Side-chain changes in a minibinder against a DUF7768 protein

The target was a DUF7768 domain-containing protein from Clostridia. Its site consisted of helical surfaces bearing charged and aromatic side chains, a little strand, and neighbouring loops that included the C-terminal tail.

Target sequence: MKLVYICSPLRGEPEKNIAKANEYAREEAMKGNCAIAPHCVFTQFLNDEVPDERWLGQEMGKALLCRCDELLVCGSIISEGMREEIKIAYENGITVLGRDLSIADIEDAVFGETEQCCEMV

The starting design was an 85-residue minibinder: MMMEEVARLFRELRRRARARGLEARMMQLDNMLLFKAYKGGRRINLIYKDGIVRAFLMTDREKIVRYLYTLEEVAAEVEDFFNSQ

Predicted complex (target, then binder):
């Protein structure tokens, strides 16, 4: 059973975003994967509006992600928090997949494009 | 290894991959350089950070990590990937 980290937005509309994260996690679970939706878990006991607790939640998420087999990017928008999680996944050789976006779109949104040759002005 | 040298090598390896018809990308984020290439169901990701390249050799079932300390080691690892099944 693969351990899948649900990478999705939280800030802006936190109640709506947590509900969507639960839906994403359910979909993975129904496929036979062990779904981990940090937004659904950490917000049960950490207040994201308190800066120290937001930082702690981010650190806990990083620790959890480094133990996962895959990071699944969910939704059509990549938030700054999601960008950080995707960076960490690449740094640690964790497979990055997209639910709604292609891997090429995810990489273009997160990384600086370096495919241009010396002809670039 | 210096970042500038690794960047030049990653660009050359991307060119070699594409000349073989393989998909390859080079990317940069903050203090690291990334190179990735695909062959069949296999993938190689190179992560340069702080003078060292980590090579992740991956399939859907397996991940192998190698630590590479010279430009020659990096080139050899990638060429082995290009030439394997």
């Amino acid at each position: 059973m693969k351990l899948v980290y649900i990478c999705s937005p939280l800030r802006g509309e936190p109640e709506k975003n947590i509900a969507k994260a639960n839906e994403y996690a359910r979909e993975e679970a129904m496929k036979g994967n062990c779904a981990i939706a940090p937004h659904c878990v950490f917000t049960q006991f950490l207040n994201d509006e308190v800066p120290d607790e937001r930082w702690l939640g981010q650190e806990m998420g990083k620790a959890l992600l480094c133990r996962c087999d895959e990071l699944l990017v969910c939704g059509s928008i990549i938030s700054e928090g999601m960008r950080e999680e995707i960076k960490i996944a690449y740094e640690n050789g964790i497979t990055v997949l997209g639910r709604d976006l292609s891997i090429a779109d995810i990489e273009d949104a997160v990384f600086g494009e370096t495919e241009q040759c010396c002809e670039m002005v | 290894m210096m970042m500038e040298e690794v960047a030049r090598l990653f660009r050359e390896l991307r060119r070699r991959a594409r000349a073989r018809g393989l998909e390859a990308r080079m990317m940069q984020l903050d203090n690291m350089l990334l190179f990735k290439a695909y062959k069949g169901g296999r993938r190689i990701n190179l992560i340069y950070k702080d003078g060292i390249v980590r090579a992740f050799l991956m399939t859907d079932r397996e991940k192998i990590v190698r630590y590479l300390y010279t430009l020659e080691e990096v080139a050899a690892e990638v060429e082995d990937f290009f030439n394997s099944q």

All structures were computed, as was every verdict on whether a change strengthened, weakened or preserved binding; nothing was measured. Each mutant was built on, and compared with, the best design so far, called the incumbent.

1. The affinity of the M27K, I47W mutant was estimated to be lower than that of the starting design. Met27, on the binder's first strand, had rested against the target's Glu107 and Phe111, while Ile47, on the third, had grazed the target's Tyr90. The mutant could not be placed reliably. A charge beside an aromatic ring or the bulk of tryptophan may have been responsible, but the two changes were not separated.

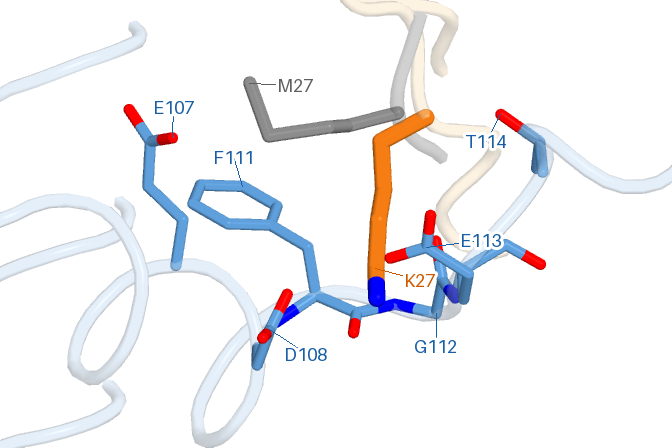
M27K laid onto the earlier design's pose near target Glu107 and Phe111, with the old side chain gray, the new one orange and target residues blue. Throughout, dashed lines are the polar contacts of just the one model drawn; the text follows the consensus of the predictions, so the two can differ.

2. The predicted outcome of R25L for engagement of the target was a loss. Arg25, on the binder's first strand, had formed salt bridges with the target's Glu107, Asp108 and Glu113. No dependable structure emerged for the mutant, but leucine cannot pair with carboxylates, so losing the positive charge at this acidic patch was the likely cause.

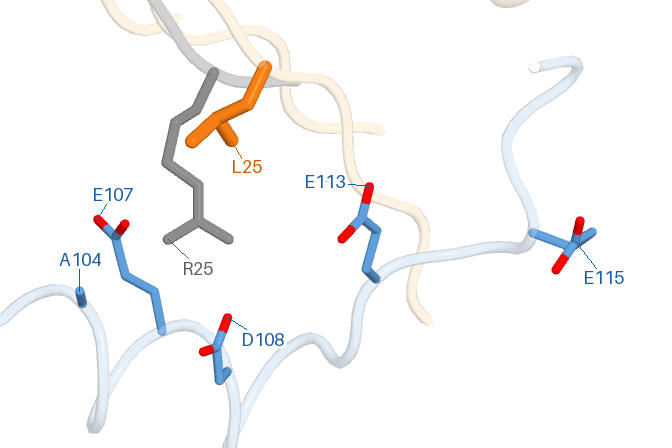
R25L beside target Glu107, Asp108 and Glu113.

3. The L29V mutant was expected to bind the target much more tightly, and it became the incumbent. Like the leucine before it, this first-strand valine lay against the target's Lys87 and Phe111. Elsewhere, binder Ile47 gained contact with target Glu91, binder Arg14 and Arg18 lost theirs with target Glu115, and binder Met26 lost a backbone hydrogen bond to target Thr114. These shifts did not readily explain so large a gain. Valine, being smaller and β-branched, may have suited both the strand and the available space better.

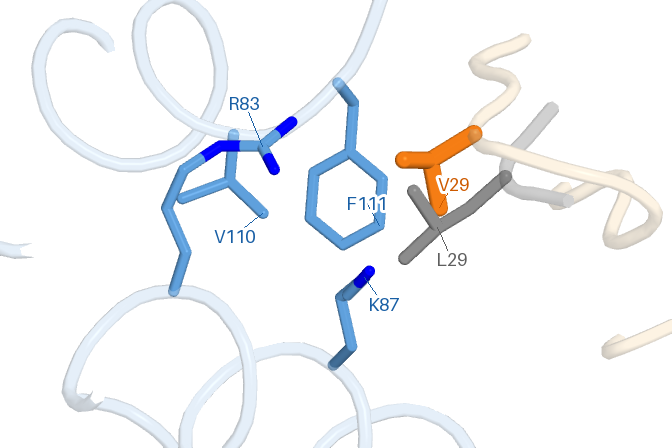
L29V with target Lys87, Val110 and Phe111.

4. With K63Y, the modelled grip on the target loosened sharply. Lys63, on the binder's fifth strand, had donated a hydrogen bond to the backbone of Gly93 in a target loop. The mutant's position was uncertain, but a rigid aromatic ring was probably a poor substitute for a flexible chain delivering an amine to a carbonyl.

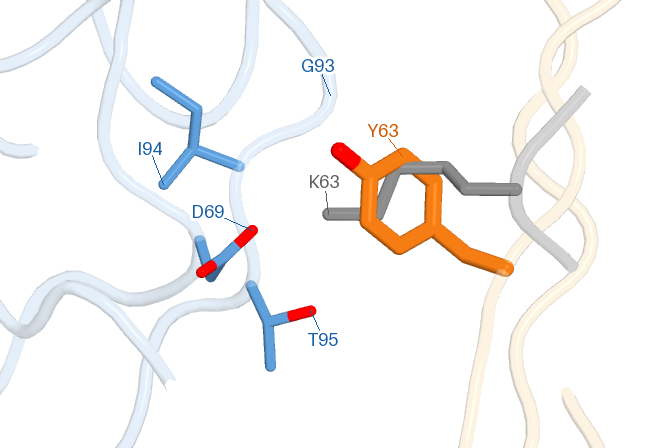
K63Y near target Gly93, Ile94 and Thr95.

5. The affinity of the E4I, R25N mutant was estimated to be far below the incumbent's. Glu4, in the binder's first helix, had touched target Cys117, and binder Arg25 had paired with the acidic patch. The new contacts could not be modelled with confidence. Asparagine is short and neutral, so the result agreed with that of R25L, although E4I may have contributed.

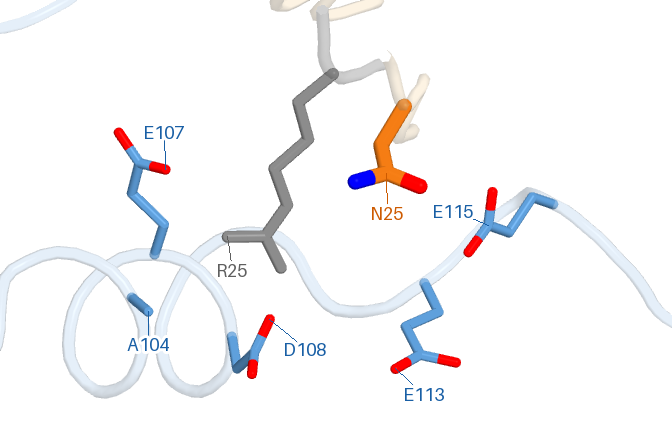
R25N with target Glu107, Asp108 and Glu113.

6. The computed outcome of V29W with K63Y was a large loss of binding. Binder Val29 had sat against target Lys87 and Phe111, and binder Lys63 had reached the backbone of target Gly93. No trustworthy arrangement was found for the mutant. Tryptophan might have been too bulky, but K63Y had been very costly alone, so little could be concluded about position 29.

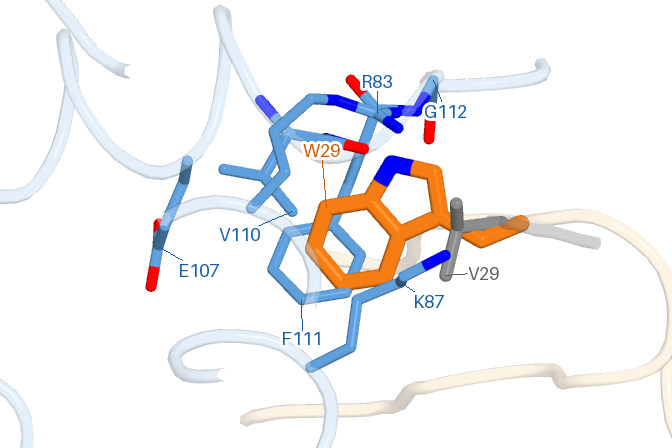
V29W laid onto the earlier design's pose, near target Lys87 and Phe111.

7. The R11L, Q28G mutant was expected to bind about as tightly as the incumbent, which was retained. Arg11, in the binder's first helix, had leaned on target Gln116, whereas leucine only brushed target Thr114. On the first strand, glycine gave up the contact of binder Gln28 with Thr114 but kept the backbone-to-backbone hydrogen bond with target Gly112. Such a bond needs no side chain, which probably explained the tolerance.

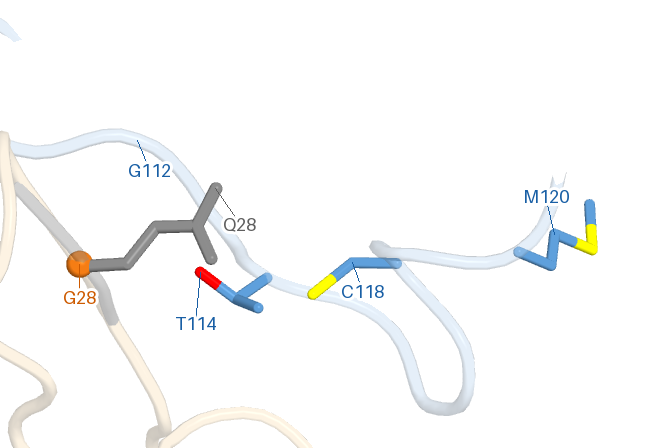
Q28G beside target Gly112 and Thr114.

8. The predicted grip of the V29A, F56N mutant loosened greatly. Phe56, on the binder's fourth strand, had covered the target's Glu91, Asn92 and Gly93, while binder Val29 had met target Lys87 and Phe111. The mutant had no reliable placement. Both changes removed nonpolar surface and plausibly left gaps, but neither could be blamed individually.

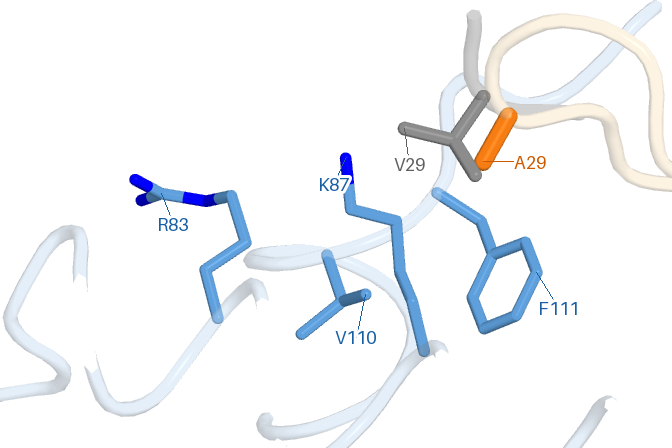
V29A with target Lys87, Val110 and Phe111.

9. The V29R mutant's affinity was estimated to be much lower than the incumbent's. Its structure on the target remained unresolved, but arginine would have put a long, positive side chain where valine had fitted against target Phe111 and the equally positive Lys87. Together with L29V, this suggested a preference for a compact hydrophobic residue.

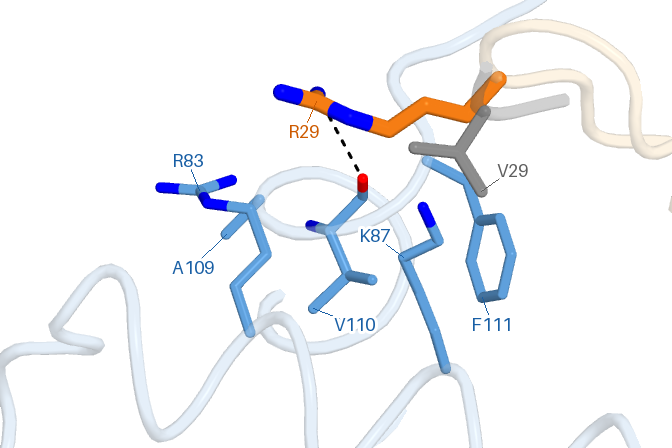
V29R near target Arg83, Lys87 and Phe111.

10. For L34K with R43K, the predicted outcome was a severe loss of engagement. Leu34, on the binder's second strand, had nestled against target Tyr90 and Phe111, whereas Arg43, on the third, had only skimmed target Thr95. No convincing complex was obtained. Placing a charge against those rings seemed the likelier problem, though the milder R43K change was not tested alone.

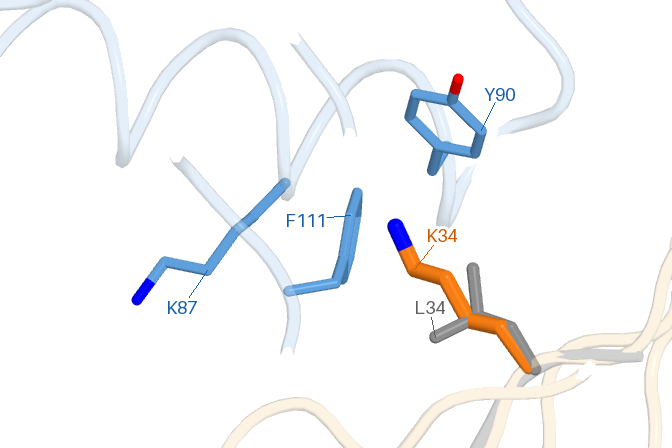
L34K laid onto the earlier design's pose, beside target Lys87, Tyr90 and Phe111.

11. The E4R, I47V mutant was expected to bind more tightly, and both changes passed into the new incumbent. Binder Glu4 had touched target Cys117, but arginine found no stable partner. Binder Ile47 had contacted target Tyr90 and Glu91; valine kept only Glu91, and binder Met27 now reached Tyr90. The smaller residue may have let the sheet settle, or the charge reversal may have suited an acidic target. The credit could not be divided.

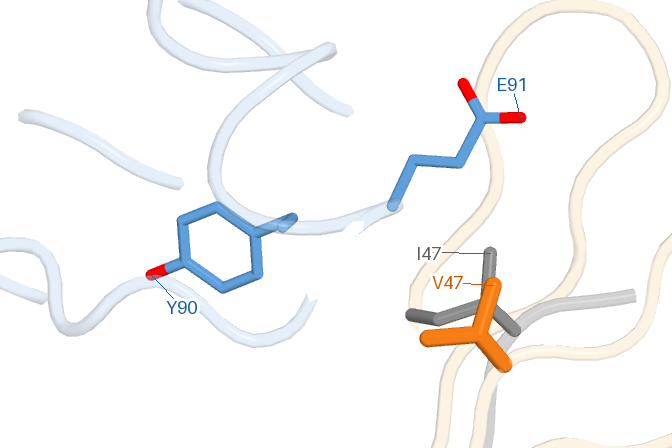
I47V beside target Tyr90 and Glu91.

12. The modelled grip of the R11E, Q28K mutant neither tightened nor loosened appreciably, and the incumbent stayed. Binder Arg11 had by then been resting on target Glu119, and glutamate made no lasting contact. Binder Lys28 preserved the main-chain hydrogen bond to target Gly112, as glycine had. Again, neither side chain appeared to matter much.

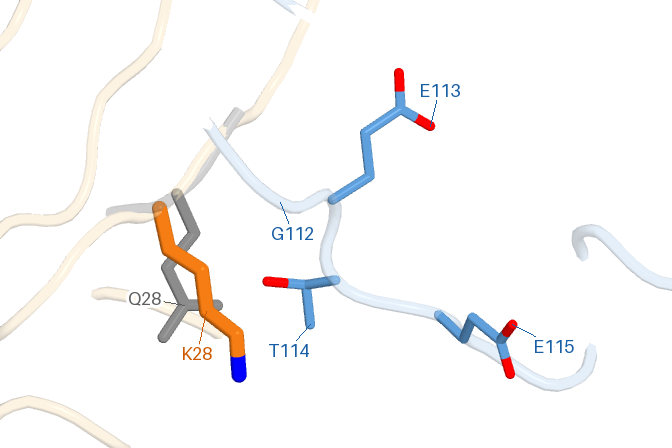
Q28K with target Gly112, Glu113 and Thr114.

13. The affinity of the E12N, D30N mutant was estimated to fall far short of the incumbent's. Position 12, in the binder's first helix, had no persistent target contact before or after. Asp30, in a binder loop, had formed a salt bridge with target Lys87, which asparagine scarcely reached. Since these side chains are similar in shape, the lost charge was the likeliest explanation, although an indirect effect of E12N remained possible.

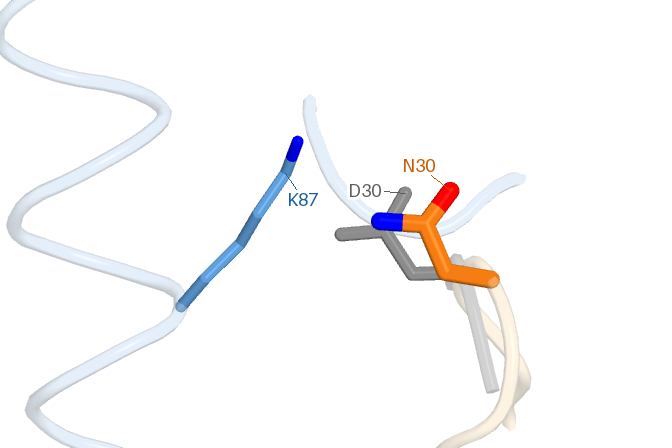
D30N beside target Lys87.

14. The computed outcome of K36H with R43L was a large loss of engagement. On the binder's second strand, Lys36 had formed a salt bridge with target Glu107; histidine lay against target Tyr90 instead. Binder Arg43 had hydrogen-bonded to target Thr95, whereas leucine held no steady contact. Binder Arg54 also stopped packing against target Glu91. The new ring contact apparently could not make up for what the longer, basic side chains had supplied.

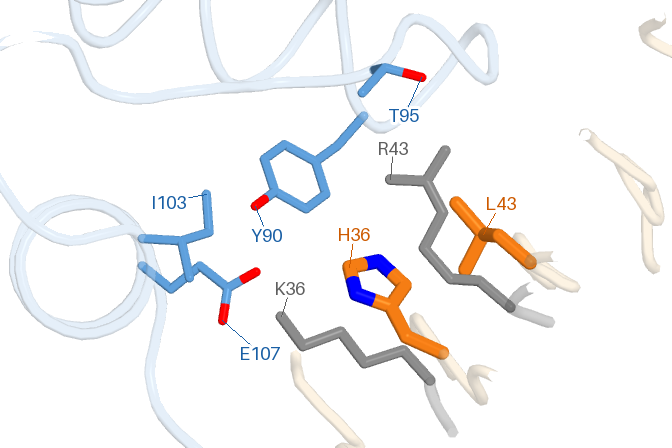
K36H and R43L with target Tyr90, Thr95 and Glu107.

15. The M26W, L34Y mutant was expected to bind much more weakly than the incumbent. On the binder's first strand, position 26 exchanged target Thr114 for Cys118, while binder Tyr34 retained leucine's partners, target Tyr90 and Phe111. Binder Arg25 gained packing against target Glu107, but binder Gln28 lost its backbone bond to target Gly112, and binder Val29 and Asp30 lost their interactions with target Lys87. Added bulk at either changed position may have displaced the first strand and the following loop.

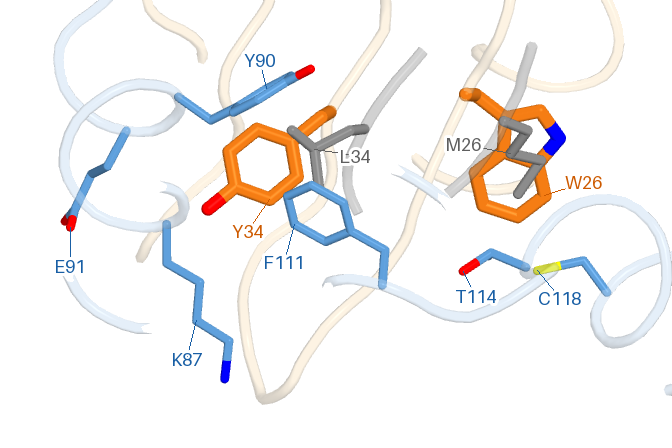
L34Y and M26W with target Tyr90, Phe111, Thr114 and Cys118.

16. The predicted grip of the R11L, N45Q mutant tightened, and it became the incumbent. Binder Leu11 lacked arginine's contact with target Glu119. On the binder's third strand, Asn45 had had no regular partner, but glutamine, one methylene longer, hydrogen-bonded to the backbone of target Tyr90. Binder Arg4 and Arg25 also gained packing against target Val121 and Glu107, respectively. The extra reach was a plausible cause, since R11L had earlier appeared in a neutral mutant, but N45Q was never isolated.

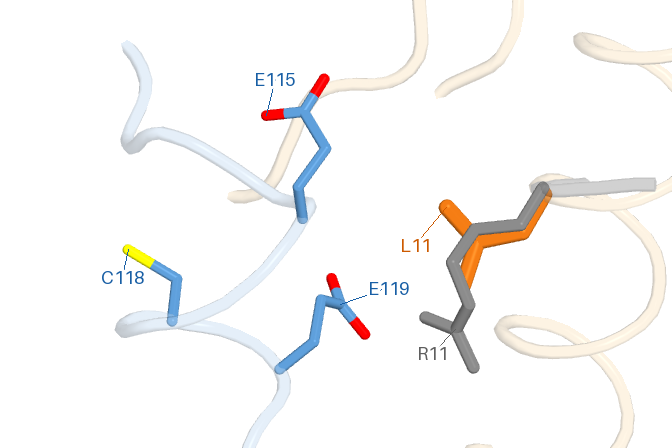
R11L near target Glu115, Cys118 and Glu119.

The best design overall carried E4R, R11L, L29V, N45Q and I47V. It was predicted to bind far better than the start, and its interface was modelled with confidence.

Final sequence: MMMREVARLFLELRRRARARGLEARMMQVDNMLLFKAYKGGRRIQLVYKDGIVRAFLMTDREKIVRYLYTLEEVAAEVEDFFNSQ

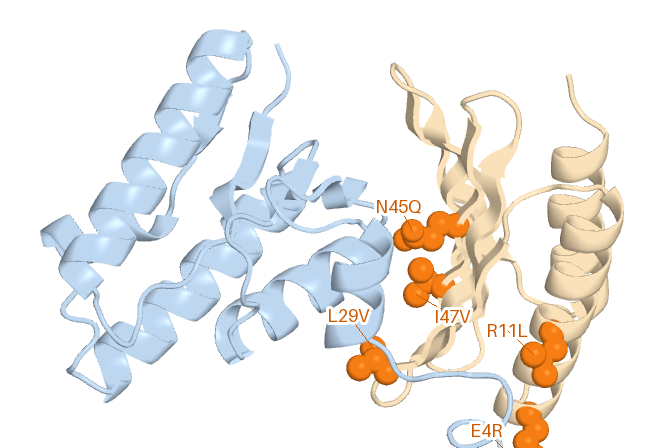
The whole final complex, with the target pale blue, the binder pale orange and the side chains that differ from the start as orange spheres.

The predictions favored a binder sheet with a hydrophobic centre of modest bulk. Binder Met27 and Leu34 met the target's Tyr90 and Phe111, and a compact valine at 29, the clearest single gain, met its Lys87 and Phe111. Beside them, binder Val47 lay against target Glu91, and binder Phe56 covered the target from Glu91 to Gly93.

Around that centre, the predictions favored complementary charges: binder Arg25 and Lys36 at the target's acidic patch around Glu107, binder Asp30 at target Lys87, and binder Lys49 and Arg54, neither of which was varied, at target Glu91. Long polar side chains supplied hydrogen bonds, from binder Arg43 to target Thr95 and from binder Gln45 and Lys63 to the target's backbone at Tyr90 and Gly93. Binder positions 11 and 28 tolerated varied side chains.

The changes most clearly disfavored in the binder were leucine in place of the positive charge at 25, arginine at 29 and tyrosine at 63. Paired changes also argued, less directly, against charges at 27 or 34, larger rings at 26, 34 or 47, a small polar residue at 56, and neutral replacements at 30, 36 or 43.